The binder covers a patch of GrlR, a negative regulator of bacterial type III secretion, made mostly of β-strands with a few loop residues alongside. The binder is a nanobody, and both chains are numbered sequentially, not by an antibody scheme.

Target: MTVEALWSVEFVSNAGDVGAGVAIFENGNIYGGDGTYYYTGKYKIANSQVDATVKVVHYAGQPLSIFGHDPQPFDLTIGGPVSDSVMNLAGIRMDDVSKHMGLRLTKRAELP

Starting nanobody: EVQLVESGGGLVQAGGSLRLSCVASGITSSIYNMAWYRQPPGNERDWVATIFGGRKYYADSVKGRFTVSRDNAKNTLYLQMNSLEPEDTATYYCWDFQFIIWGQGTLVTVSS

Backbone model:
Amino acid sequence: MTVEALWSVEFVSNAGDVGAGVAIFENGNIYGGDGTYYYTGKYKIANSQVDATVKVVHYAGQPLSIFGHDPQPFDLTIGGPVSDSVMNLAGIRMDDVSKHMGLRLTKRAELP
Amino acid sequence: EVQLVESGGGLVQAGGSLRLSCVASGITSSIYNMAWYRQPPGNERDWVATIFGGRKYYADSVKGRFTVSRDNAKNTLYLQMNSLEPEDTATYYCWDFQFIIWGQGTLVTVSS
């Protein structure tokens, strides 16, 4: 099973705020974004688990994330079981471990 | 579907100890990424402790007194609460990051 693909991402914070974006997993790297923030990161696969670190950077619109007012870049650590079609992952803010999120990734396209 | 059921709450005197359990059912994935929250009477839900990827994090107010742990064979998350204070009085909830689901809560009352 491979995680290399384009994925849609639906995410929910511990406060219940929701968002969505897209992400590409390729060769240990993550690239993606939504209408307000872009994402870059790295992932590793071991024991049927994905572990990732992702930087989130404001590029457009109001700097409001699912965690609130976030004009400065922040890092997420993300993990959970791998799957070929839908991955249900969890994330926390590295700068504030009280800020948690759930992420549902759905595979949408193979990479060209 | 994942369902979470908390138990182990009750009345305890200040300085006492209590162990809460959160049993996950509807098992389709690991329960490694879960957290405890609490809601004091008439107040907002506050973060207490988290297990994420084998790491444990605690709110400052409970650090050194509470311990989060898990038993994977029983799909159960635990919260060991020692040196309880009246300010720990709350309904305690567990939260699963992967399925974005809350338990129904278990009441802890700490009397002086």

All structures and binding effects described here come from computer prediction, and none from the laboratory. Each step is compared with the parent sequence, the best design up to that point. Substitutions are always in the binder.

## Step 1: Positions 28 and 99

What do Thr28→Ile in CDR1 and Phe99→Ile in CDR3 do?

Result: The pair is expected to help, and it enters the parent sequence. Position 28 has no steady target contact before or after, and position 99 gives up only a faint touch on target Asn88. Binder Thr50 gains packing against target His100, but the contacts offer no clear explanation.

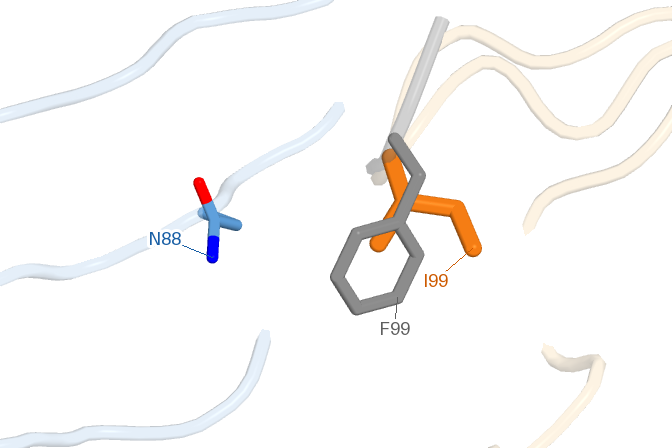
Phe99→Ile beside target Asn88, with the old side chain gray, the new one orange and target residues blue. The close-ups each come from a single predicted structure, whose polar contacts are dashed; the text counts only contacts that most of the models share.

## Step 2: Positions 52, 97 and 98

How does Phe52→Tyr in CDR2 fare with Phe97→His and Gln98→Tyr in CDR3?

Result: They are expected to hurt badly, and the parent sequence stays. Binder Phe52 lay across target Thr77, Ile78, Ala90, Gly91 and Ile92, while Phe97 met target Ala90, Ile92, His100 and Met101. More polar rings may suit this largely nonpolar surface poorly, but the variant has no reliable pose to inspect.

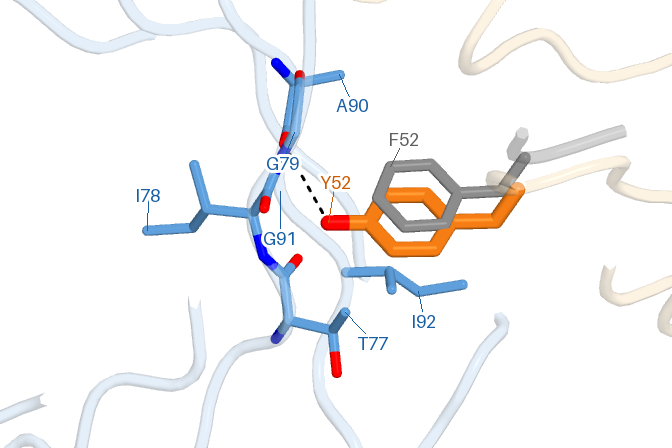
Phe52→Tyr with target Thr77, Ala90 and Ile92.

## Step 3: Two CDR2 tyrosines

What happens with Phe52→Tyr and Arg55→Tyr?

Result: This pair is expected to hurt greatly and is dropped. Binder Tyr52 hydrogen-bonds to the backbone of target Thr77 and Ala90 but loses packing on Ile78 and Gly91. Position 55 loses a marginal contact with target Thr77. The new bonds may not repay the cost of burying a hydroxyl.

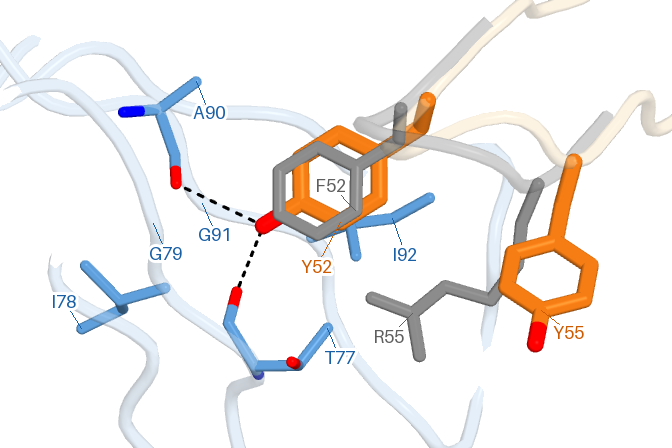
Phe52→Tyr and Arg55→Tyr with target Thr77, Ile78 and Ala90.

## Step 4: Positions 33 and 99

What follows from Asn33→Tyr in CDR1 and Ile99→Asn in CDR3?

Result: Both are carried forward, since together they are expected to help. Binder Asn33 reached only target Ala90, whereas Tyr33 also covers Gly79 and Gly80 and hydrogen-bonds to the Gly80 backbone. Glycines leave the backbone exposed, which plausibly suits a flat ring with a polar tip.

Position 99 still has no steady contact. Binder Gln98 gains a hydrogen bond to the target Asn88 backbone, while Thr50 and Trp95 lose some packing.

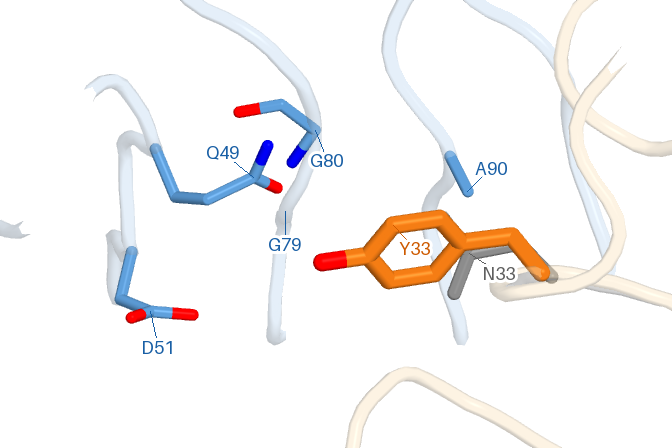
Asn33→Tyr with target Gly79, Gly80 and Ala90.

## Step 5: Positions 32, 98 and 100

What is the effect of Tyr32→Asp, Gln98→Arg and Ile100→Thr?

Result: The trio is expected to help and joins the parent sequence. Binder Arg98 keeps the hydrogen bond to the target Asn88 backbone and extends its packing to Pro81 and Leu89, perhaps through its longer side chain. Binder Trp95 gains packing on target His100 and Met101.

Binder Thr100 only grazes target Val12 and Gly102, where isoleucine packed, and position 32 has no steady contact either way. No single substitution can take the credit.

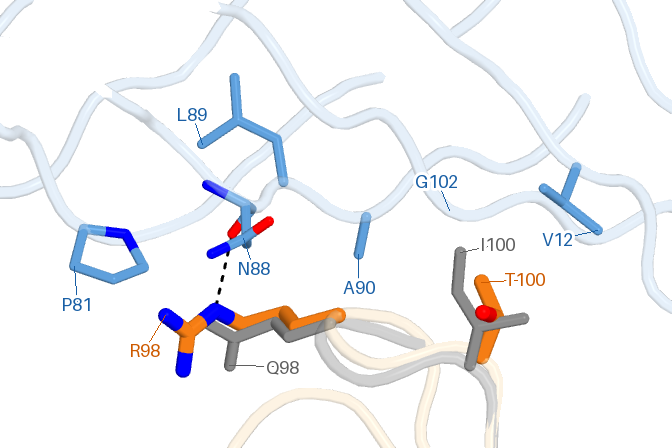
Gln98→Arg and Ile100→Thr with target Val12, Pro81, Asn88, Leu89 and Gly102.

## Step 6: Positions 33, 50 and 52

How do Tyr33→Asn, Thr50→Ser and Phe52→His perform?

Result: They are expected to hurt severely, so the parent sequence stands. Binder Asn33 loses the target's Gly79 and Gly80, and Ser50 lacks threonine's hydrogen bond to target His100. Binder His52 hydrogen-bonds to target Thr77 but no longer packs on it or Ile78. The added polar contacts seem a poor exchange for these losses.

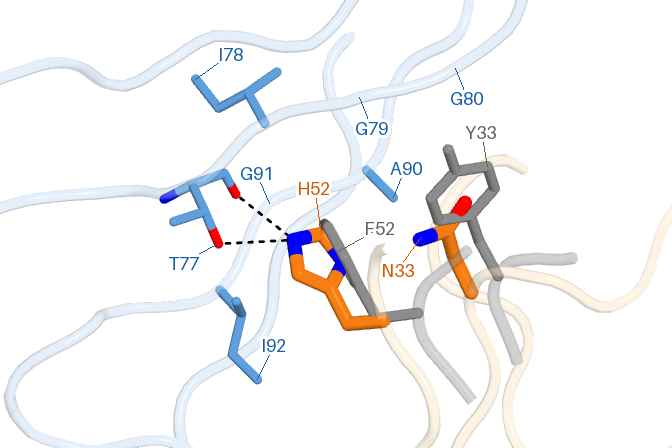
Phe52→His and Tyr33→Asn with target Thr77, Gly80, Ala90 and Ile92.

## Step 7: Two glutamines

What comes of Tyr33→Gln and Trp95→Gln?

Result: Expected to hurt greatly, the pair is set aside. Binder Gln33 hydrogen-bonds to the target Gly79 backbone but packs only on Ala90. Binder Gln95 makes a hydrogen bond to target His100, where tryptophan packed on Asn14, His100 and Met101. Framework residues Tyr37 and Trp47 also lose packing on target His100, suggesting that the large rings support the surrounding fit.

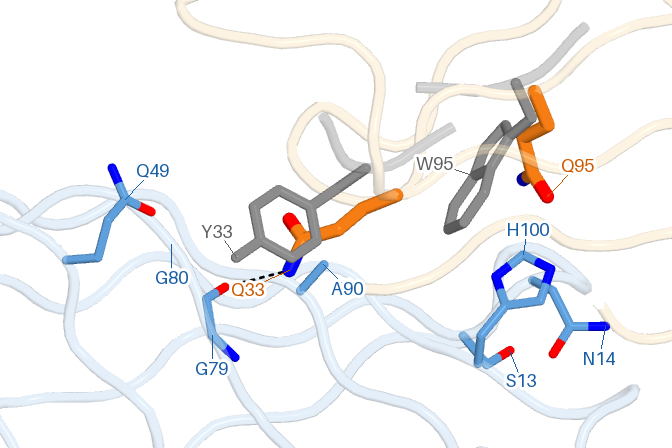
Tyr33→Gln and Trp95→Gln with target Asn14, Gly79, Gly80 and His100.

## Step 8: Positions 33, 35 and 98

What about Tyr33→Val, Ala35→Asp and Arg98→Asn?

Result: The set is expected to hurt heavily and is not kept. No dependable pose emerges. Shorter side chains may fall short of target Gly80 and Pro81, which binder Tyr33 and Arg98 respectively reached. Aspartate may also bury a charge where binder Ala35 just brushed target His100.

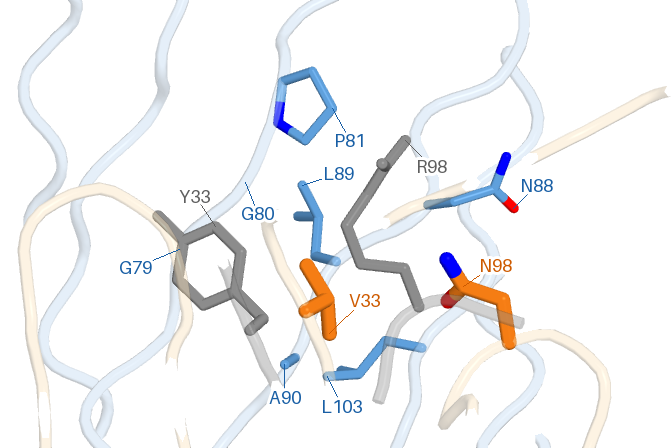
Arg98→Asn and Tyr33→Val with target Gly80, Pro81, Asn88 and Leu89.

## Step 9: Positions 50, 52 and 97

How do Thr50→His, Phe52→Tyr and Phe97→Thr affect the design?

Result: The parent sequence is retained, as these are expected to hurt a great deal. Binder His50 keeps a hydrogen bond to target His100, and Tyr52 adds bonds to target Thr77, Ile78 and Ala90. However, Thr97 loses phenylalanine's packing on target Ile92 and His100, and binder Trp95 loses its packing too. The lost aromatic packing probably outweighs the extra bonds.

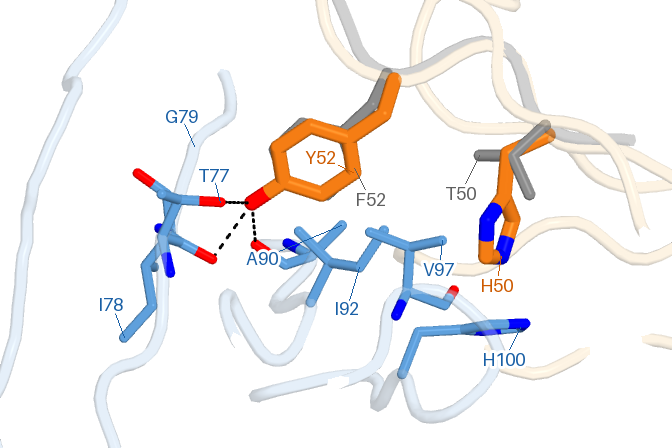
Phe52→Tyr and Thr50→His with target Thr77, Ala90, Ile92 and His100.

## Step 10: Neighbours in CDR3

What do Phe97→Pro and Arg98→Trp bring?

Result: They are expected to hurt sharply and are discarded. Of phenylalanine's partners, binder Pro97 keeps only target Ala90. Trp98 leaves target Pro81, Asn88 and Leu89 for Glu10, Val12, Gly102, Leu103 and Arg104. Binder Tyr37 and Trp95 also lose packing, so the new patch apparently fails to replace the old contacts.

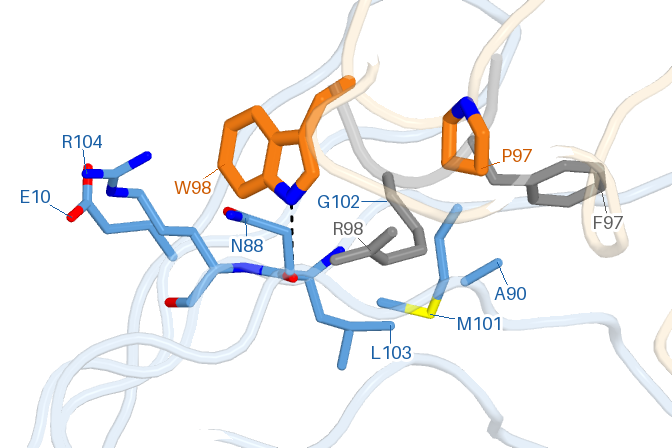
Arg98→Trp and Phe97→Pro with target Glu10, Asn88, Ala90 and Arg104, the old binder laid onto the new pose.

## Step 11: Positions 50, 55 and 97

Where do Thr50→Gln, Arg55→Ser and Phe97→Leu lead?

Result: This combination, expected to hurt greatly, is left behind. The binder adopts a different pose. Its Gln50 bonds to target Asn88 and Arg104 instead of His100, Ser55 has no steady contact, and Leu97 trades phenylalanine's packing for a backbone hydrogen bond with target Gly102. The original residues may help hold the binder's orientation.

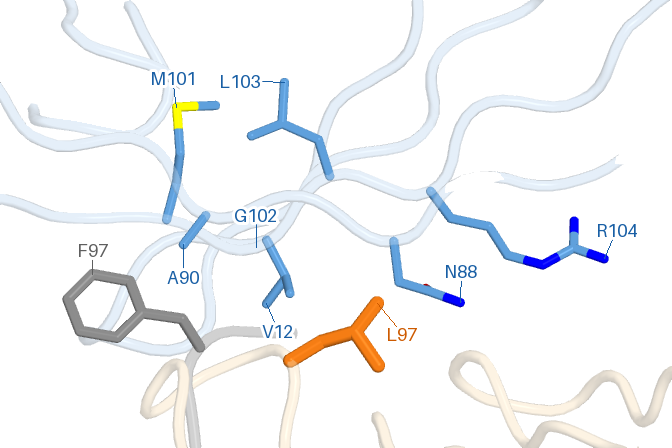
Phe97→Leu with target Asn88, Ala90 and Gly102.

## Step 12: Three nonpolar side chains

What is the outcome of Tyr33→Phe, Phe52→Ile and Thr100→Ile?

Result: Together they are expected to hurt badly, and none is kept. The pose is too uncertain to read. Binder Phe33 lacks the hydroxyl that could bond to target Gly80, and branched Ile52 may cover the strands less well than a ring. Isoleucine at binder position 100 was present in earlier parent sequences, making it a less likely cause.

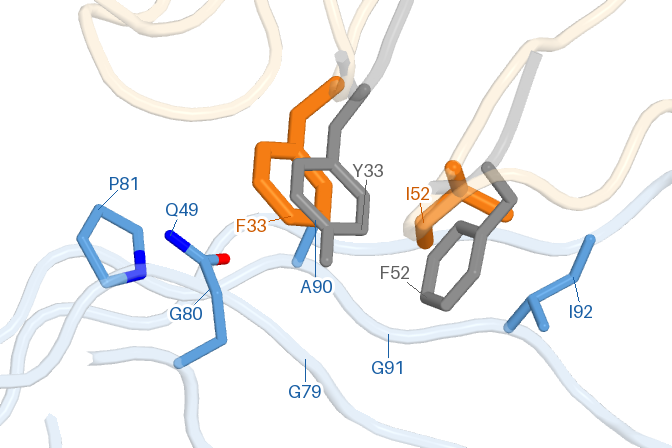
Phe52→Ile and Tyr33→Phe with target Gly80, Ala90 and Ile92.

## Step 13: Three CDR3 rings

How does the design respond to Trp95→Tyr, Phe97→Tyr and Arg98→His?

Result: These are expected to hurt severely, leaving the parent sequence unchanged. No trustworthy pose is found. Binder Trp95 and Phe97 both packed on target His100, and Arg98 on target Asn88. Being aromatic is apparently not enough, though the cause cannot be isolated.

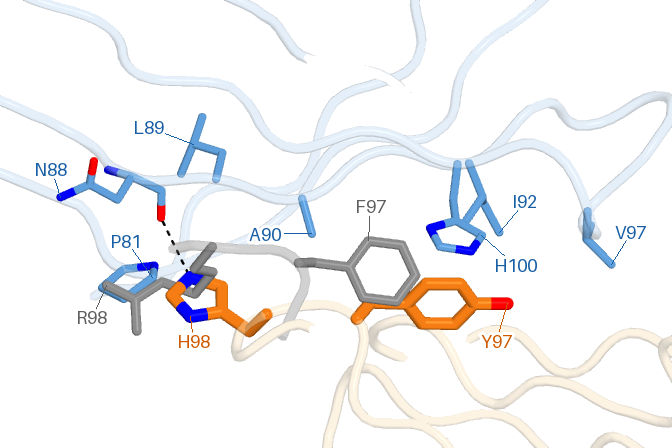
Arg98→His and Phe97→Tyr with target Asn88, Ala90, Ile92 and His100.

## Step 14: Positions 52 and 55

What does Phe52→Tyr do alongside Arg55→Glu?

Result: The pair is expected to hurt, though less drastically, and is dropped. Binder Tyr52 hydrogen-bonds to the backbone of target Thr77, Gly79 and Ala90 but loses Ile78, and Glu55 has no steady contact. Wherever Tyr52 has a readable pose, packing on target Ile78 is missing, a possible common cause.

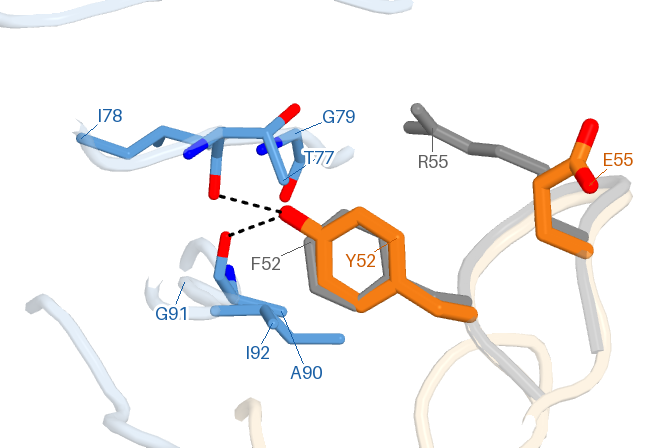
Phe52→Tyr and Arg55→Glu with target Thr77, Ile78, Gly79 and Ala90.

## Step 15: Positions 95, 97 and 100

What follows Trp95→Ile, Phe97→Lys and Thr100→Arg?

Result: The parent sequence stays, because the trio is expected to hurt heavily. The variant cannot be placed with confidence. Both CDR3 rings that met target His100 are gone, and binder Lys97 may bring a charge against nonpolar target Ala90 and Ile92.

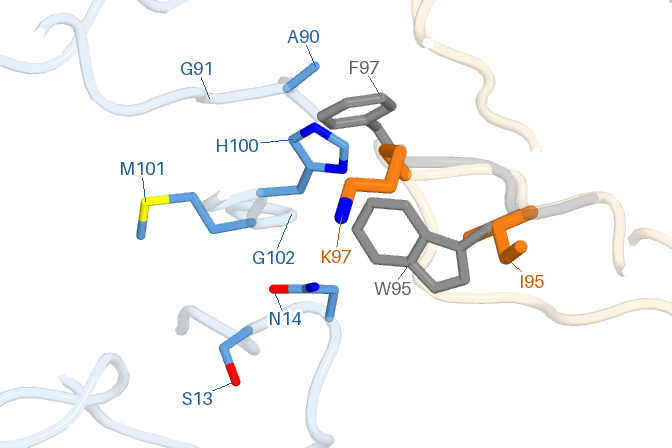
Phe97→Lys and Trp95→Ile with target Asn14, Ala90 and His100, the variant laid onto the earlier design's pose.

## Step 16: Positions 33 and 52

How do Tyr33→Asn and Phe52→Leu fare?

Result: They are expected to hurt greatly and are not adopted. Again the pose is unreliable. The two rings covered adjoining patches around target Ala90, and smaller side chains probably leave too much of that surface bare.

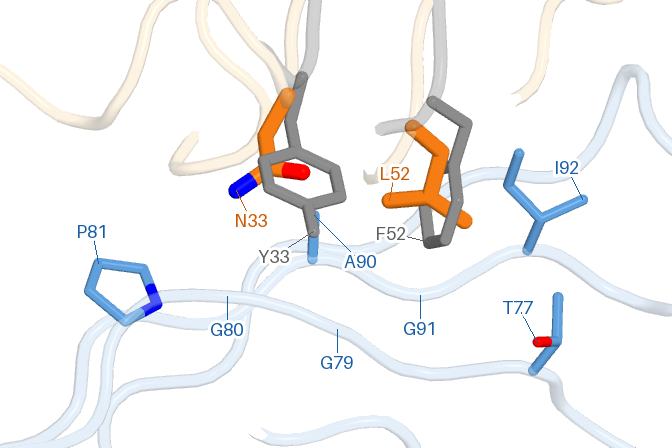
Phe52→Leu and Tyr33→Asn with target Thr77, Gly80, Ala90 and Ile92.

## What the target wants

The best design is the one from step 5, which has a confidently modelled interface and is predicted to bind far better than the start. It carries Thr28→Ile, Tyr32→Asp, Asn33→Tyr, Gln98→Arg, Phe99→Asn and Ile100→Thr.

Final nanobody: EVQLVESGGGLVQAGGSLRLSCVASGIISSIDYMAWYRQPPGNERDWVATIFGGRKYYADSVKGRFTVSRDNAKNTLYLQMNSLEPEDTATYYCWDFRNTIWGQGTLVTVSS

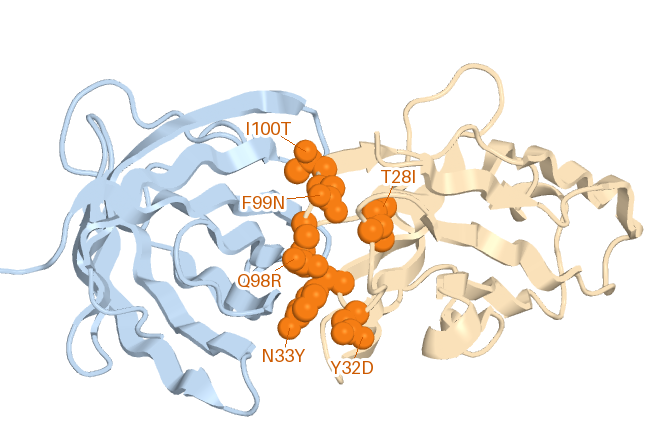
The final complex, with the target pale blue, the binder pale orange and side chains that differ from the start as orange spheres.

The predictions favor aromatic rings lying over the target's strands: binder Tyr33 on target Gly79 and Gly80, with a backbone hydrogen bond, and binder Phe52 and Phe97 on target Ala90 and Ile92. Around target His100, they favor the large binder Trp95 and a small hydrogen-bonding Thr50. A long side chain such as binder Arg98 suits target Pro81, Asn88 and Leu89. Binder Tyr37, Trp47 and Tyr57 complete the interface but were never varied, while positions 28, 32 and 99 make no steady contact.

The predictions disfavor shrinking the interface rings, making positions 52 and 97 more polar, and trading packing for extra hydrogen bonds. Because every step combines substitutions, these preferences are inferred from patterns and are not established for any single residue.